The target was an Activator of Hsp90 ATPase homologue 1/2-like C-terminal domain-containing protein from Hymenobacteraceae.

Target sequence: MASYQDFVISQEINAPVEKVWHAWTQAENLKQWWSPAGFDLQVKEFNPTPNGTFLYGMSAEGMPTMWGKCTYQKVEAPNRLEYIDAFTDEEGNLQAAPFSEAWPVEMYNVVTLQEQNGKTLLTLTGKPINATPQEEQTYFEGHAAMHQSYSGIFNQLEEFLK

Starting nanobody, numbered sequentially along the chain: QVQLVESGGGLVQPRGSLRLSCAASGFTVSHFRMSWYRQAPGKEREMVSTISSSGDGTNYSDSVKGRFTISRDNAKNTVYLHMNSLKPEDTAVYYCNAMLFLLFPWGQGTQVTVSS

In silico complex, binder last:
């Protein structure tokens, strides 16, 4: 079986790296931009340090609440976050994604921020971990949807920082 | 590019039947939860039916339960809404929707009009 390429999205944010970093690392800022349009973000825990947890819920009318948590692996201000993002119940116990039984439960994400000429190049890469072959394939086939989703979310980040 | 295209709407008599189709591209419908919504003039969009990724988990709003059936055809990458015993209050634009990770694509809708 061929191995799959990681997911990748890059987007230039018209703000200096310190502002973008703070938008990623403060709960009150995340509540303003970090969820898809039409969703409200609930933050139950937020500790952006290695081994710290960000436990969240995303809700919208007519959709099941999506609970999840990020477990930070690296937090290197102002340039790098690494975290495991997982679907969970409200208490942070791993559960299948509410939208697909074939979607990986855990995803390893790396966010890098590089300042260039007063603006920030944001790059997110992602890959499934602890995943079945079907989940790896489903995640790969989902790259286009993920790119569209993250692009919209990062546009919200830029609007927030104006 | 992810896209949903609804079809099959039209004018139908009360107690008539109609089948709506939602053709998907850019993702595989059998891997994801799929839904039908509708919006009548002057009303908020409301959920009509959902089908789970496995296909065994279907759900219906009370207003359509027993009359509408959601299904899918994986070979055609298409989701259906079979509507029976139609009533004038079923008149609405019907929308197909998917939940793909954090992306919520909608189709452009298909009009269903039940004559009075």
């Amino acid at each position: 079986m061929a191995s799959y390429q990681d997911f990748v999205i890059s987007q230039e944010i018209n703000a200096p790296v310190e502002k973008v970093w703070h938008a990623w690392t403060q709960a009150e800022n995340l509540k303003q931009w970090w969820s898809p349009a039409g969703f409200d973000l609930q933050v139950k825990e937020f500790n952006p340090t290695p081994n710290g947890t960000f436990l969240y819920g995303m809700s919208a009318e007519g959709m099941p609440t999506m609970w999840g948590k990020c477990t930070y692996q690296k937090v290197e201000a102002p340039n790098r976050l690494e975290y495991i993002d997982a679907f969970t119940d409200e208490e942070g116990n791993l559960q299948a994604a509410p939208f697909s039984e074939a979607w990986p439960v855990e995803m390893y994400n790396v966010v890098t921020l590089q300042e260039q000429n007063g603006k920030t190049l944001l790059t997110l890469t992602g890959k499934p971990i602890n995943a079945t072959p079907q989940e790896e394939q489903t995640y790969f086939e989902g790259h286009a949807a993920m790119h569209q989703s993250y692009s919209g979310i990062f546009n919200q980040l830029e609007e927030f920082l104006k | 590019q992810v896209q949903l295209v609804e079809s099959g709407g039209g004018l139908v008599q009360p107690r008539g039947s109609l089948r709506l189709s939602c053709a998907a591209s850019g993702f595989t419908v059998s891997h994801f939860r799929m839904s039908w919504y509708r919006q009548a003039p002057g009303k908020e969009r409301e959920m009509v039916s959902t089908i789970s990724s496995s296909g065994d988990g279907t759900n219906y709003s009370d207003s359509v339960k027993g009359r509408f059936t959601i299904s899918r055809d994986n070979a055609k990458n298409t989701v259906y809404l079979h509507m029976n015993s139609l009533k004038p209050e079923d008149t609405a634009v019907y929308y197909c929707n998917a939940m793909l990770f954090l992306l919520f694509p909608w189709g452009q809708g298909t009009q269903v009009t039940v004559s009075s």

All structures and effects on binding described here were predicted computationally, not measured.

Applied to the starting nanobody, which served as the first reference, His31→Asn, Arg33→Leu and Leu102→Met were together predicted to be neutral for binding. In CDR1, Asn31 and Leu33 preserved the backbone hydrogen bonds to target Ser100 and Phe99, although Asn31 no longer touched target Thr138. In CDR3, Met102 covered target Pro36 and Met58 as leucine had and also reached Ile153. Retaining the backbone bonds and hydrophobic character probably explained the tolerance. The reference stayed.

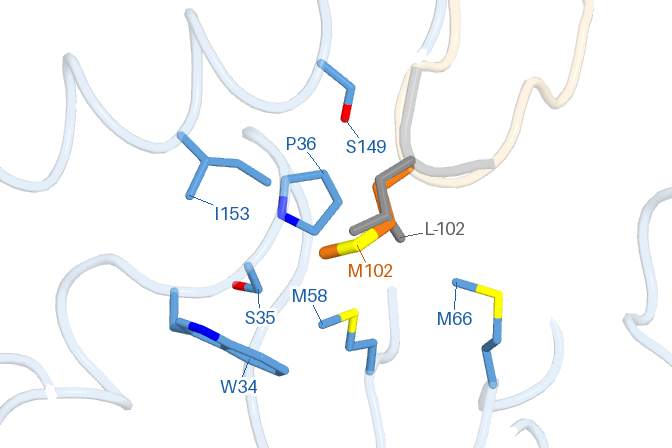
Leu102→Met near target Pro36, Met58 and Ile153, with the old side chain in gray, the new one in orange and target residues in blue. Here and below, any dashes link polar atoms that lie close in one sampled model; the text goes by what most predictions agree on, which may be fewer bonds.

The mutant combining Ser54→Thr, Phe101→Lys and Leu102→Ala behaved as a compromised binder in the prediction and was discarded. It could not be placed reliably on the target. Binder Phe101 had nestled among target Phe99, Trp103, Met107, Met146 and Tyr150, an unwelcoming setting for a charge, while alanine offered much less nonpolar surface than Leu102. These changes seemed likelier causes than the one at peripheral Ser54 in CDR2.

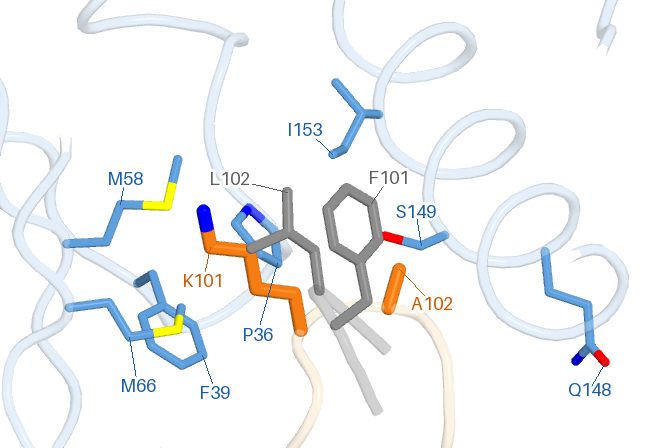
Phe101→Lys and Leu102→Ala laid onto the earlier pose, near target Pro36, Phe39, Met58 and Met66.

For Leu103→Asp in CDR3, the predicted result was a gain in affinity. Leucine had rested against target Ala145, Gln148 and Ser149. Aspartate gave up Ala145 but hydrogen-bonded to Gln148 and, through its backbone, to Ser149, suggesting that this polar stretch of helix suited a hydrogen-bond acceptor. Elsewhere, binder Ser52 gained a bond to target Glu101, while binder Val2 lost its contacts. This mutant became the reference.

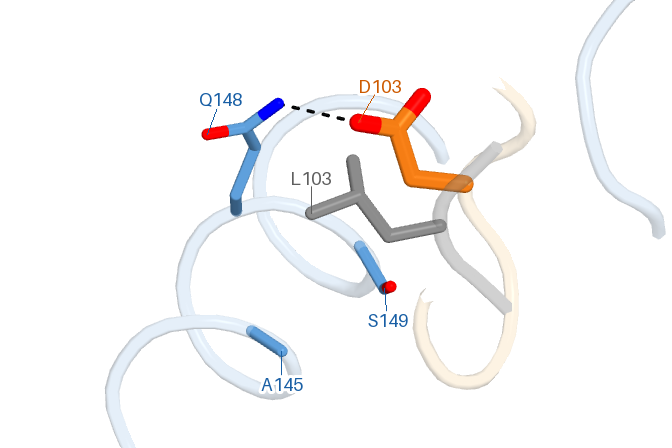
Leu103→Asp beside target Ala145, Gln148 and Ser149.

Relative to that reference, the mutant carrying His31→Lys, Phe32→Tyr and Phe104→Tyr was predicted to bind better. Histidine had simply touched target Glu141, whereas the longer, positively charged Lys31 formed a salt bridge with it and a hydrogen bond to Thr138. Tyr32 kept target Phe99 and exchanged Ala145 for Ser100 and Trp103. In CDR3, Tyr104 retained target Phe39 and traded Pro36, Met63 and Met66 for a hydrogen bond to the Ala37 backbone. All three substitutions were carried forward, though this comparison could not divide the credit.

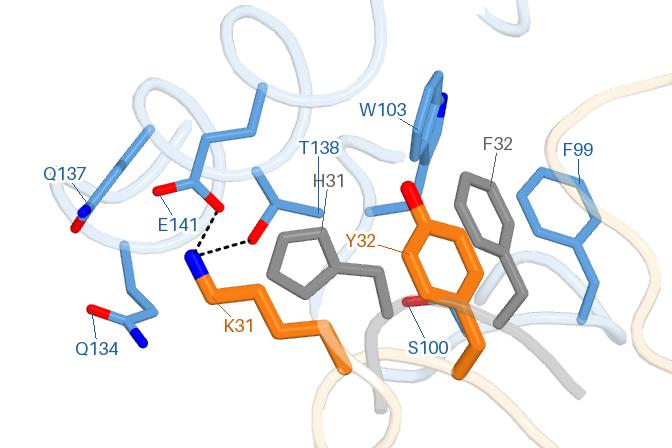
His31→Lys and Phe32→Tyr with target Phe99, Trp103, Thr138 and Glu141.

Ser53→Gly in CDR2 was predicted to be neutral for binding. Serine had hydrogen-bonded to target Glu101, including its backbone, and glycine made no lasting contact. Those bonds apparently added little, perhaps because water could replace them. The reference was unchanged.

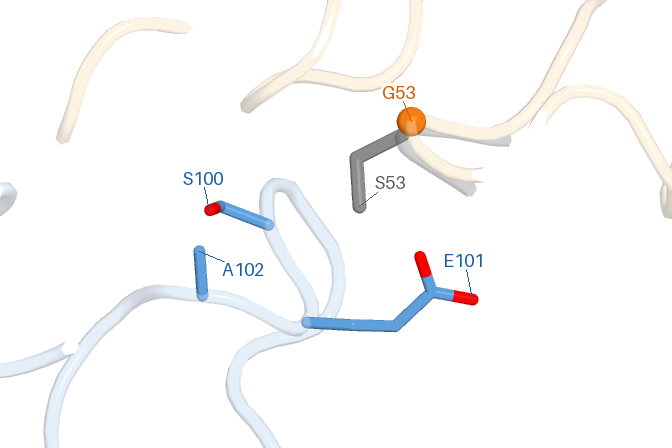
Ser53→Gly beside target Ser100, Glu101 and Ala102.

The mutant with Lys31→Asn, Asp103→Ile and Tyr104→Phe was modelled as a weaker binder and was set aside. Asn31 lost the salt bridge to target Glu141 and the hydrogen bond to Thr138. Ile103 added contact with target Ala145 but lost the backbone bond to Ser149, and Phe104 regained target Met63 while losing the bond to Ala37. The added nonpolar contact seemingly did not repay the polar losses.

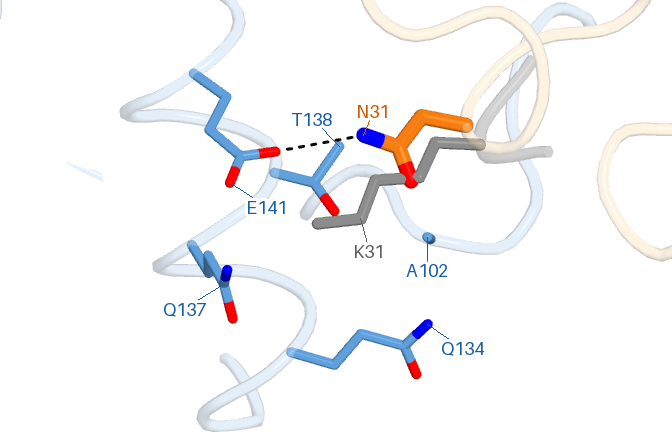
Lys31→Asn near target Ala102, Thr138 and Glu141.

The forecast for Met99→Phe, Phe101→Glu and Asp103→Asn, all in CDR3, was a large loss in affinity. No dependable pose emerged, and the reference stood. Binder Met99 had fitted among target Phe39, Met63, Met66 and Phe99, where a rigid ring might have been awkward. Glu101 put a carboxylate in place of the binder's well-enclosed aromatic ring, a plausible cause given the cost of stripping water from a charge.

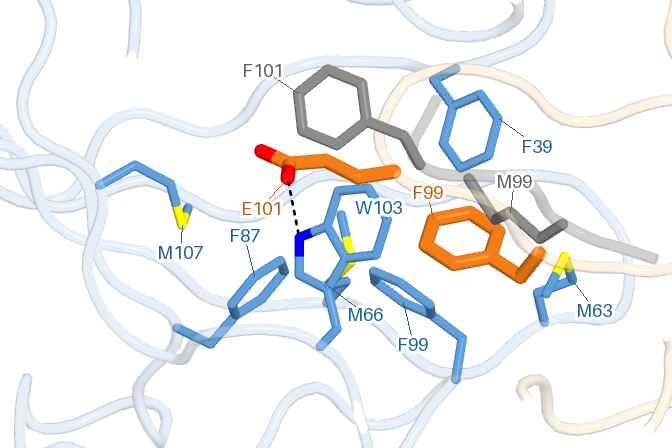
Phe101→Glu and Met99→Phe among target Phe39, Met63, Phe99 and Trp103.

Compared with the reference, Asp56→Gly in CDR2 was expected to bind about equally well. Neither residue made a persistent contact with the target, consistent with a position outside the interface. The substitution was not retained.

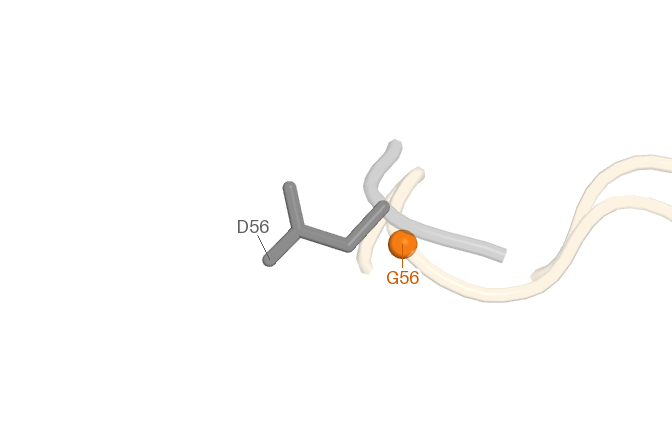
Asp56→Gly, with no target residue close enough to be drawn.

Leu100→Gly in CDR3 was predicted to be strongly detrimental to binding and was not adopted. Leucine had leaned on target Ala145, whereas glycine only grazed Phe39, Met63, Met66 and Phe99 in a shifted pose. Binder Met99 lost target Phe39, and binder Phe101 lost target Met146 and Ser149. In this sequence, the flexible glycine may have let the loop rearrange without adequate replacement contacts.

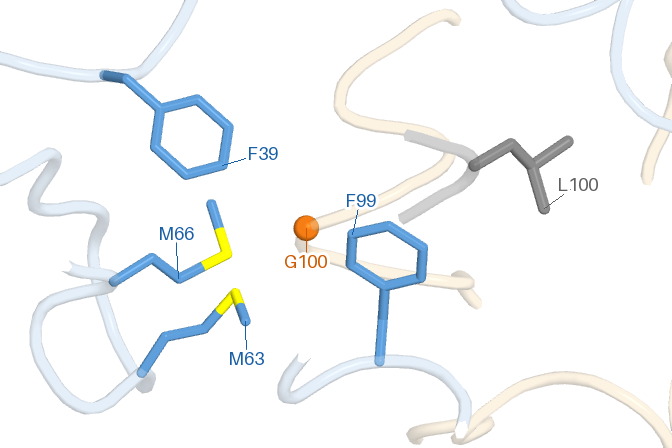
Leu100→Gly near target Phe39, Met63, Met66 and Phe99, with the old binder laid onto the new pose.

The mutant bearing Thr28→Ser, Leu102→Glu and Asp103→Ser behaved as a severely compromised binder in the model and was dropped. Glu102 lost leucine's contacts with target Pro36, Met58 and Met66 and came close to target Asp85, where like charges would repel. Ser103 only brushed target Ser149, and Ser28 in CDR1 lost a marginal contact with target Glu141. The misplaced acid was the most evident suspect, though it was not tested alone.

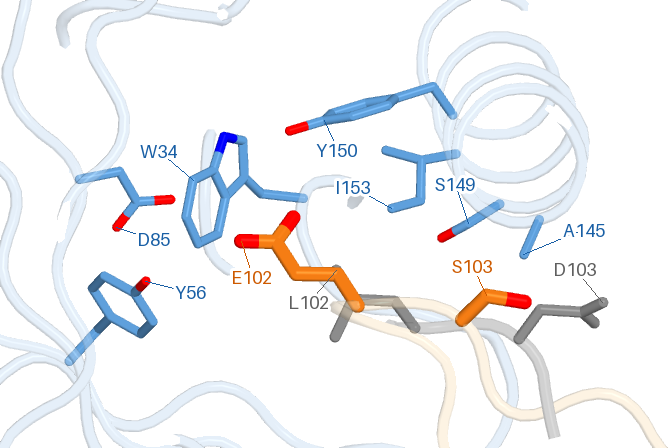
Leu102→Glu and Asp103→Ser with target Asp85, Ser149 and Ile153.

The prediction for Tyr32→Phe was a loss in affinity, so tyrosine stayed. Both rings met target Phe99, Ser100 and Trp103, so their own contacts did not explain the difference. However, binder Lys31 lost its hydrogen bond to target Thr138, binder Leu102 its backbone bond to target Ser149, and binder Met99 its contact with target Phe39. The hydroxyl may have helped seat the surrounding loops.

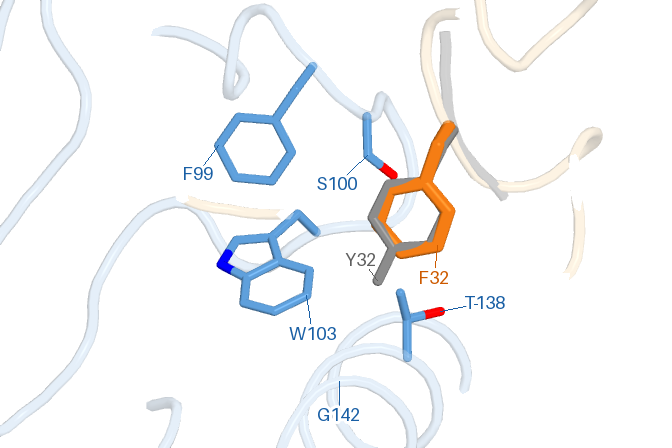
Tyr32→Phe against target Phe99, Ser100 and Trp103.

Relative to the reference, Ser52→Ala with Leu100→Arg and Phe101→Trp was predicted to bind far worse and was rejected. The model found no convincing arrangement. Binder Ser52 had only skimmed target Glu101, so suspicion fell on CDR3. Arginine introduced a charge where leucine had met target Ala145, and tryptophan may have been too large for the phenylalanine pocket.

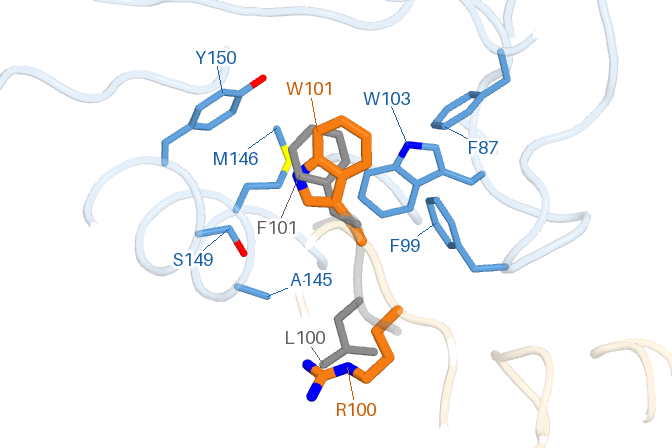
Phe101→Trp and Leu100→Arg near target Phe99, Trp103, Ala145 and Tyr150.

Together, Ser53→Thr, Leu100→Gly and Leu102→Asp were predicted to be highly detrimental, leaving the reference in place. The pose was too uncertain to assign contacts. Both CDR3 leucines were gone, and an acid again replaced the one that had covered target Pro36, Met58 and Met66. Since Leu100→Gly alone had been damaging in this background, the cost of Asp102 could not be separated out.

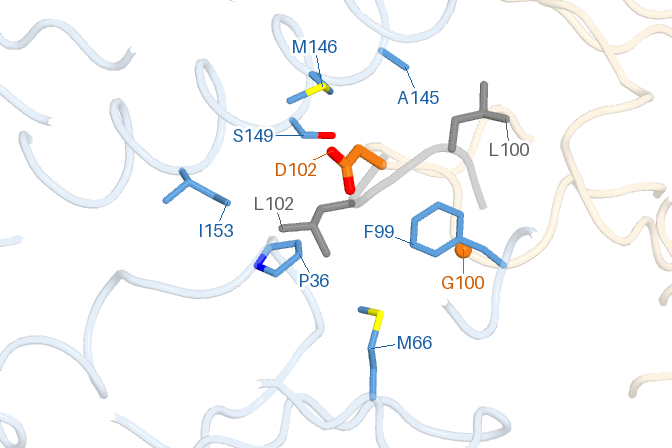
Leu102→Asp and Leu100→Gly laid onto the earlier pose, near target Pro36, Met66, Phe99 and Ala145.

The mutant with Ser52→Tyr, Leu102→Ser and Asp103→Asn emerged as a much weaker predicted binder and was not kept. Ser102 still touched target Pro36 and bonded to Ser149 but lost Met58 and Met66. Asn103 lost its hold on target Gln148 and Ser149, while Tyr52 remained marginal. A new salt bridge between binder Arg33 and target Glu101 apparently could not offset the CDR3 losses.

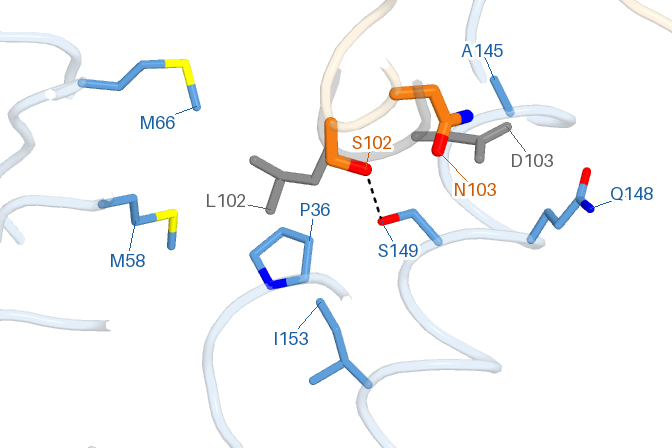
Leu102→Ser and Asp103→Asn with target Pro36, Met58, Met66, Gln148 and Ser149.

For Met34→Ile, Ser54→Thr and Leu100→Gly, the computed result was a gain in affinity, and all three were kept. Gly100 again gave up target Ala145 and the pose shifted, with the same losses at binder Met99 and Phe101. This time, framework Val2 gained contact with target Ala144 and Ala145 and a backbone hydrogen bond to Gln148. Ile34 in CDR1 made no stable target contact and Thr54 hardly reached target Glu101, so their contacts did not explain the reversal. One or both may have supported the new pose indirectly, showing that a substitution's effect can depend on its companions.

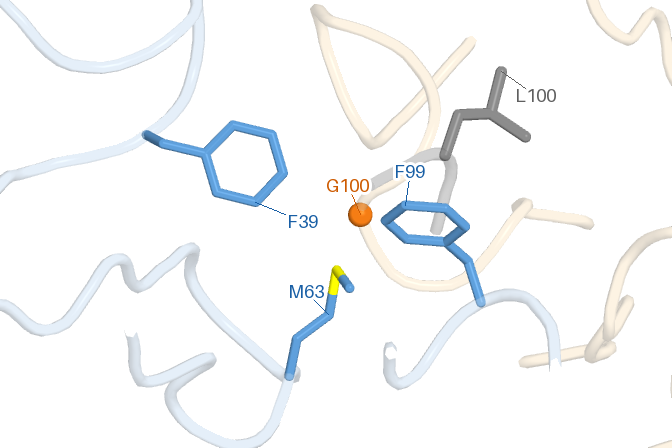
Leu100→Gly near target Phe39, Met63 and Phe99, with the old binder laid onto the new pose.

This last mutant was the best overall, with a confidently modelled interface and far better predicted binding than the start. It carried His31→Lys, Phe32→Tyr, Met34→Ile, Ser54→Thr, Leu100→Gly, Leu103→Asp and Phe104→Tyr.

Final sequence: QVQLVESGGGLVQPRGSLRLSCAASGFTVSKYRISWYRQAPGKEREMVSTISSTGDGTNYSDSVKGRFTISRDNAKNTVYLHMNSLKPEDTAVYYCNAMGFLDYPWGQGTQVTVSS

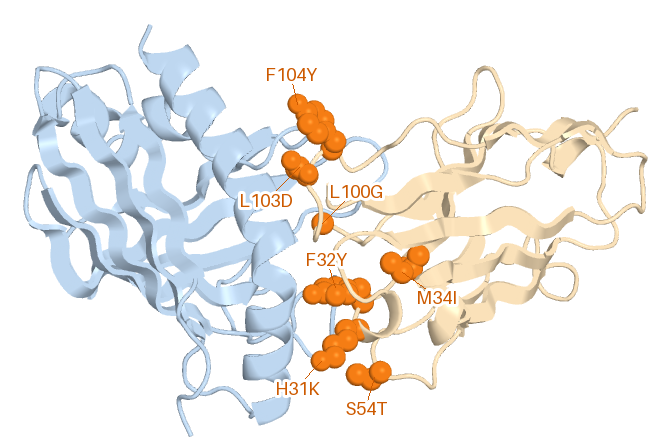
The whole final complex, with the target in pale blue, the binder in pale orange and side chains that differ from the start as orange spheres.

Against this target, the predictions favored a hydrophobic center bordered by polar contacts. Binder Tyr32, Met99 and Phe101 gathered around target Phe99, with both rings also meeting Trp103, and tyrosine outperformed phenylalanine at 32. At the border, the favored residues were Lys31 for target Glu141 and Thr138, Asp103 for target Gln148, and Tyr104 beside target Ala37. The final pose also used salt bridges from binder Arg33 and Arg45 to target Glu101 and Glu61, with binder Val2, Pro105 and Trp106 extending the interface. Binder positions 53 and 56 tolerated glycine.

The predictions disfavored combinations that placed a charge or tryptophan at binder position 101, or a small or acidic residue at 102. Leucine or methionine suited 102 in the earlier pose, although Leu102 was not among the final contacts. Glycine at binder position 100 was favored only alongside Ile34 and Thr54, so the three are best treated as a set.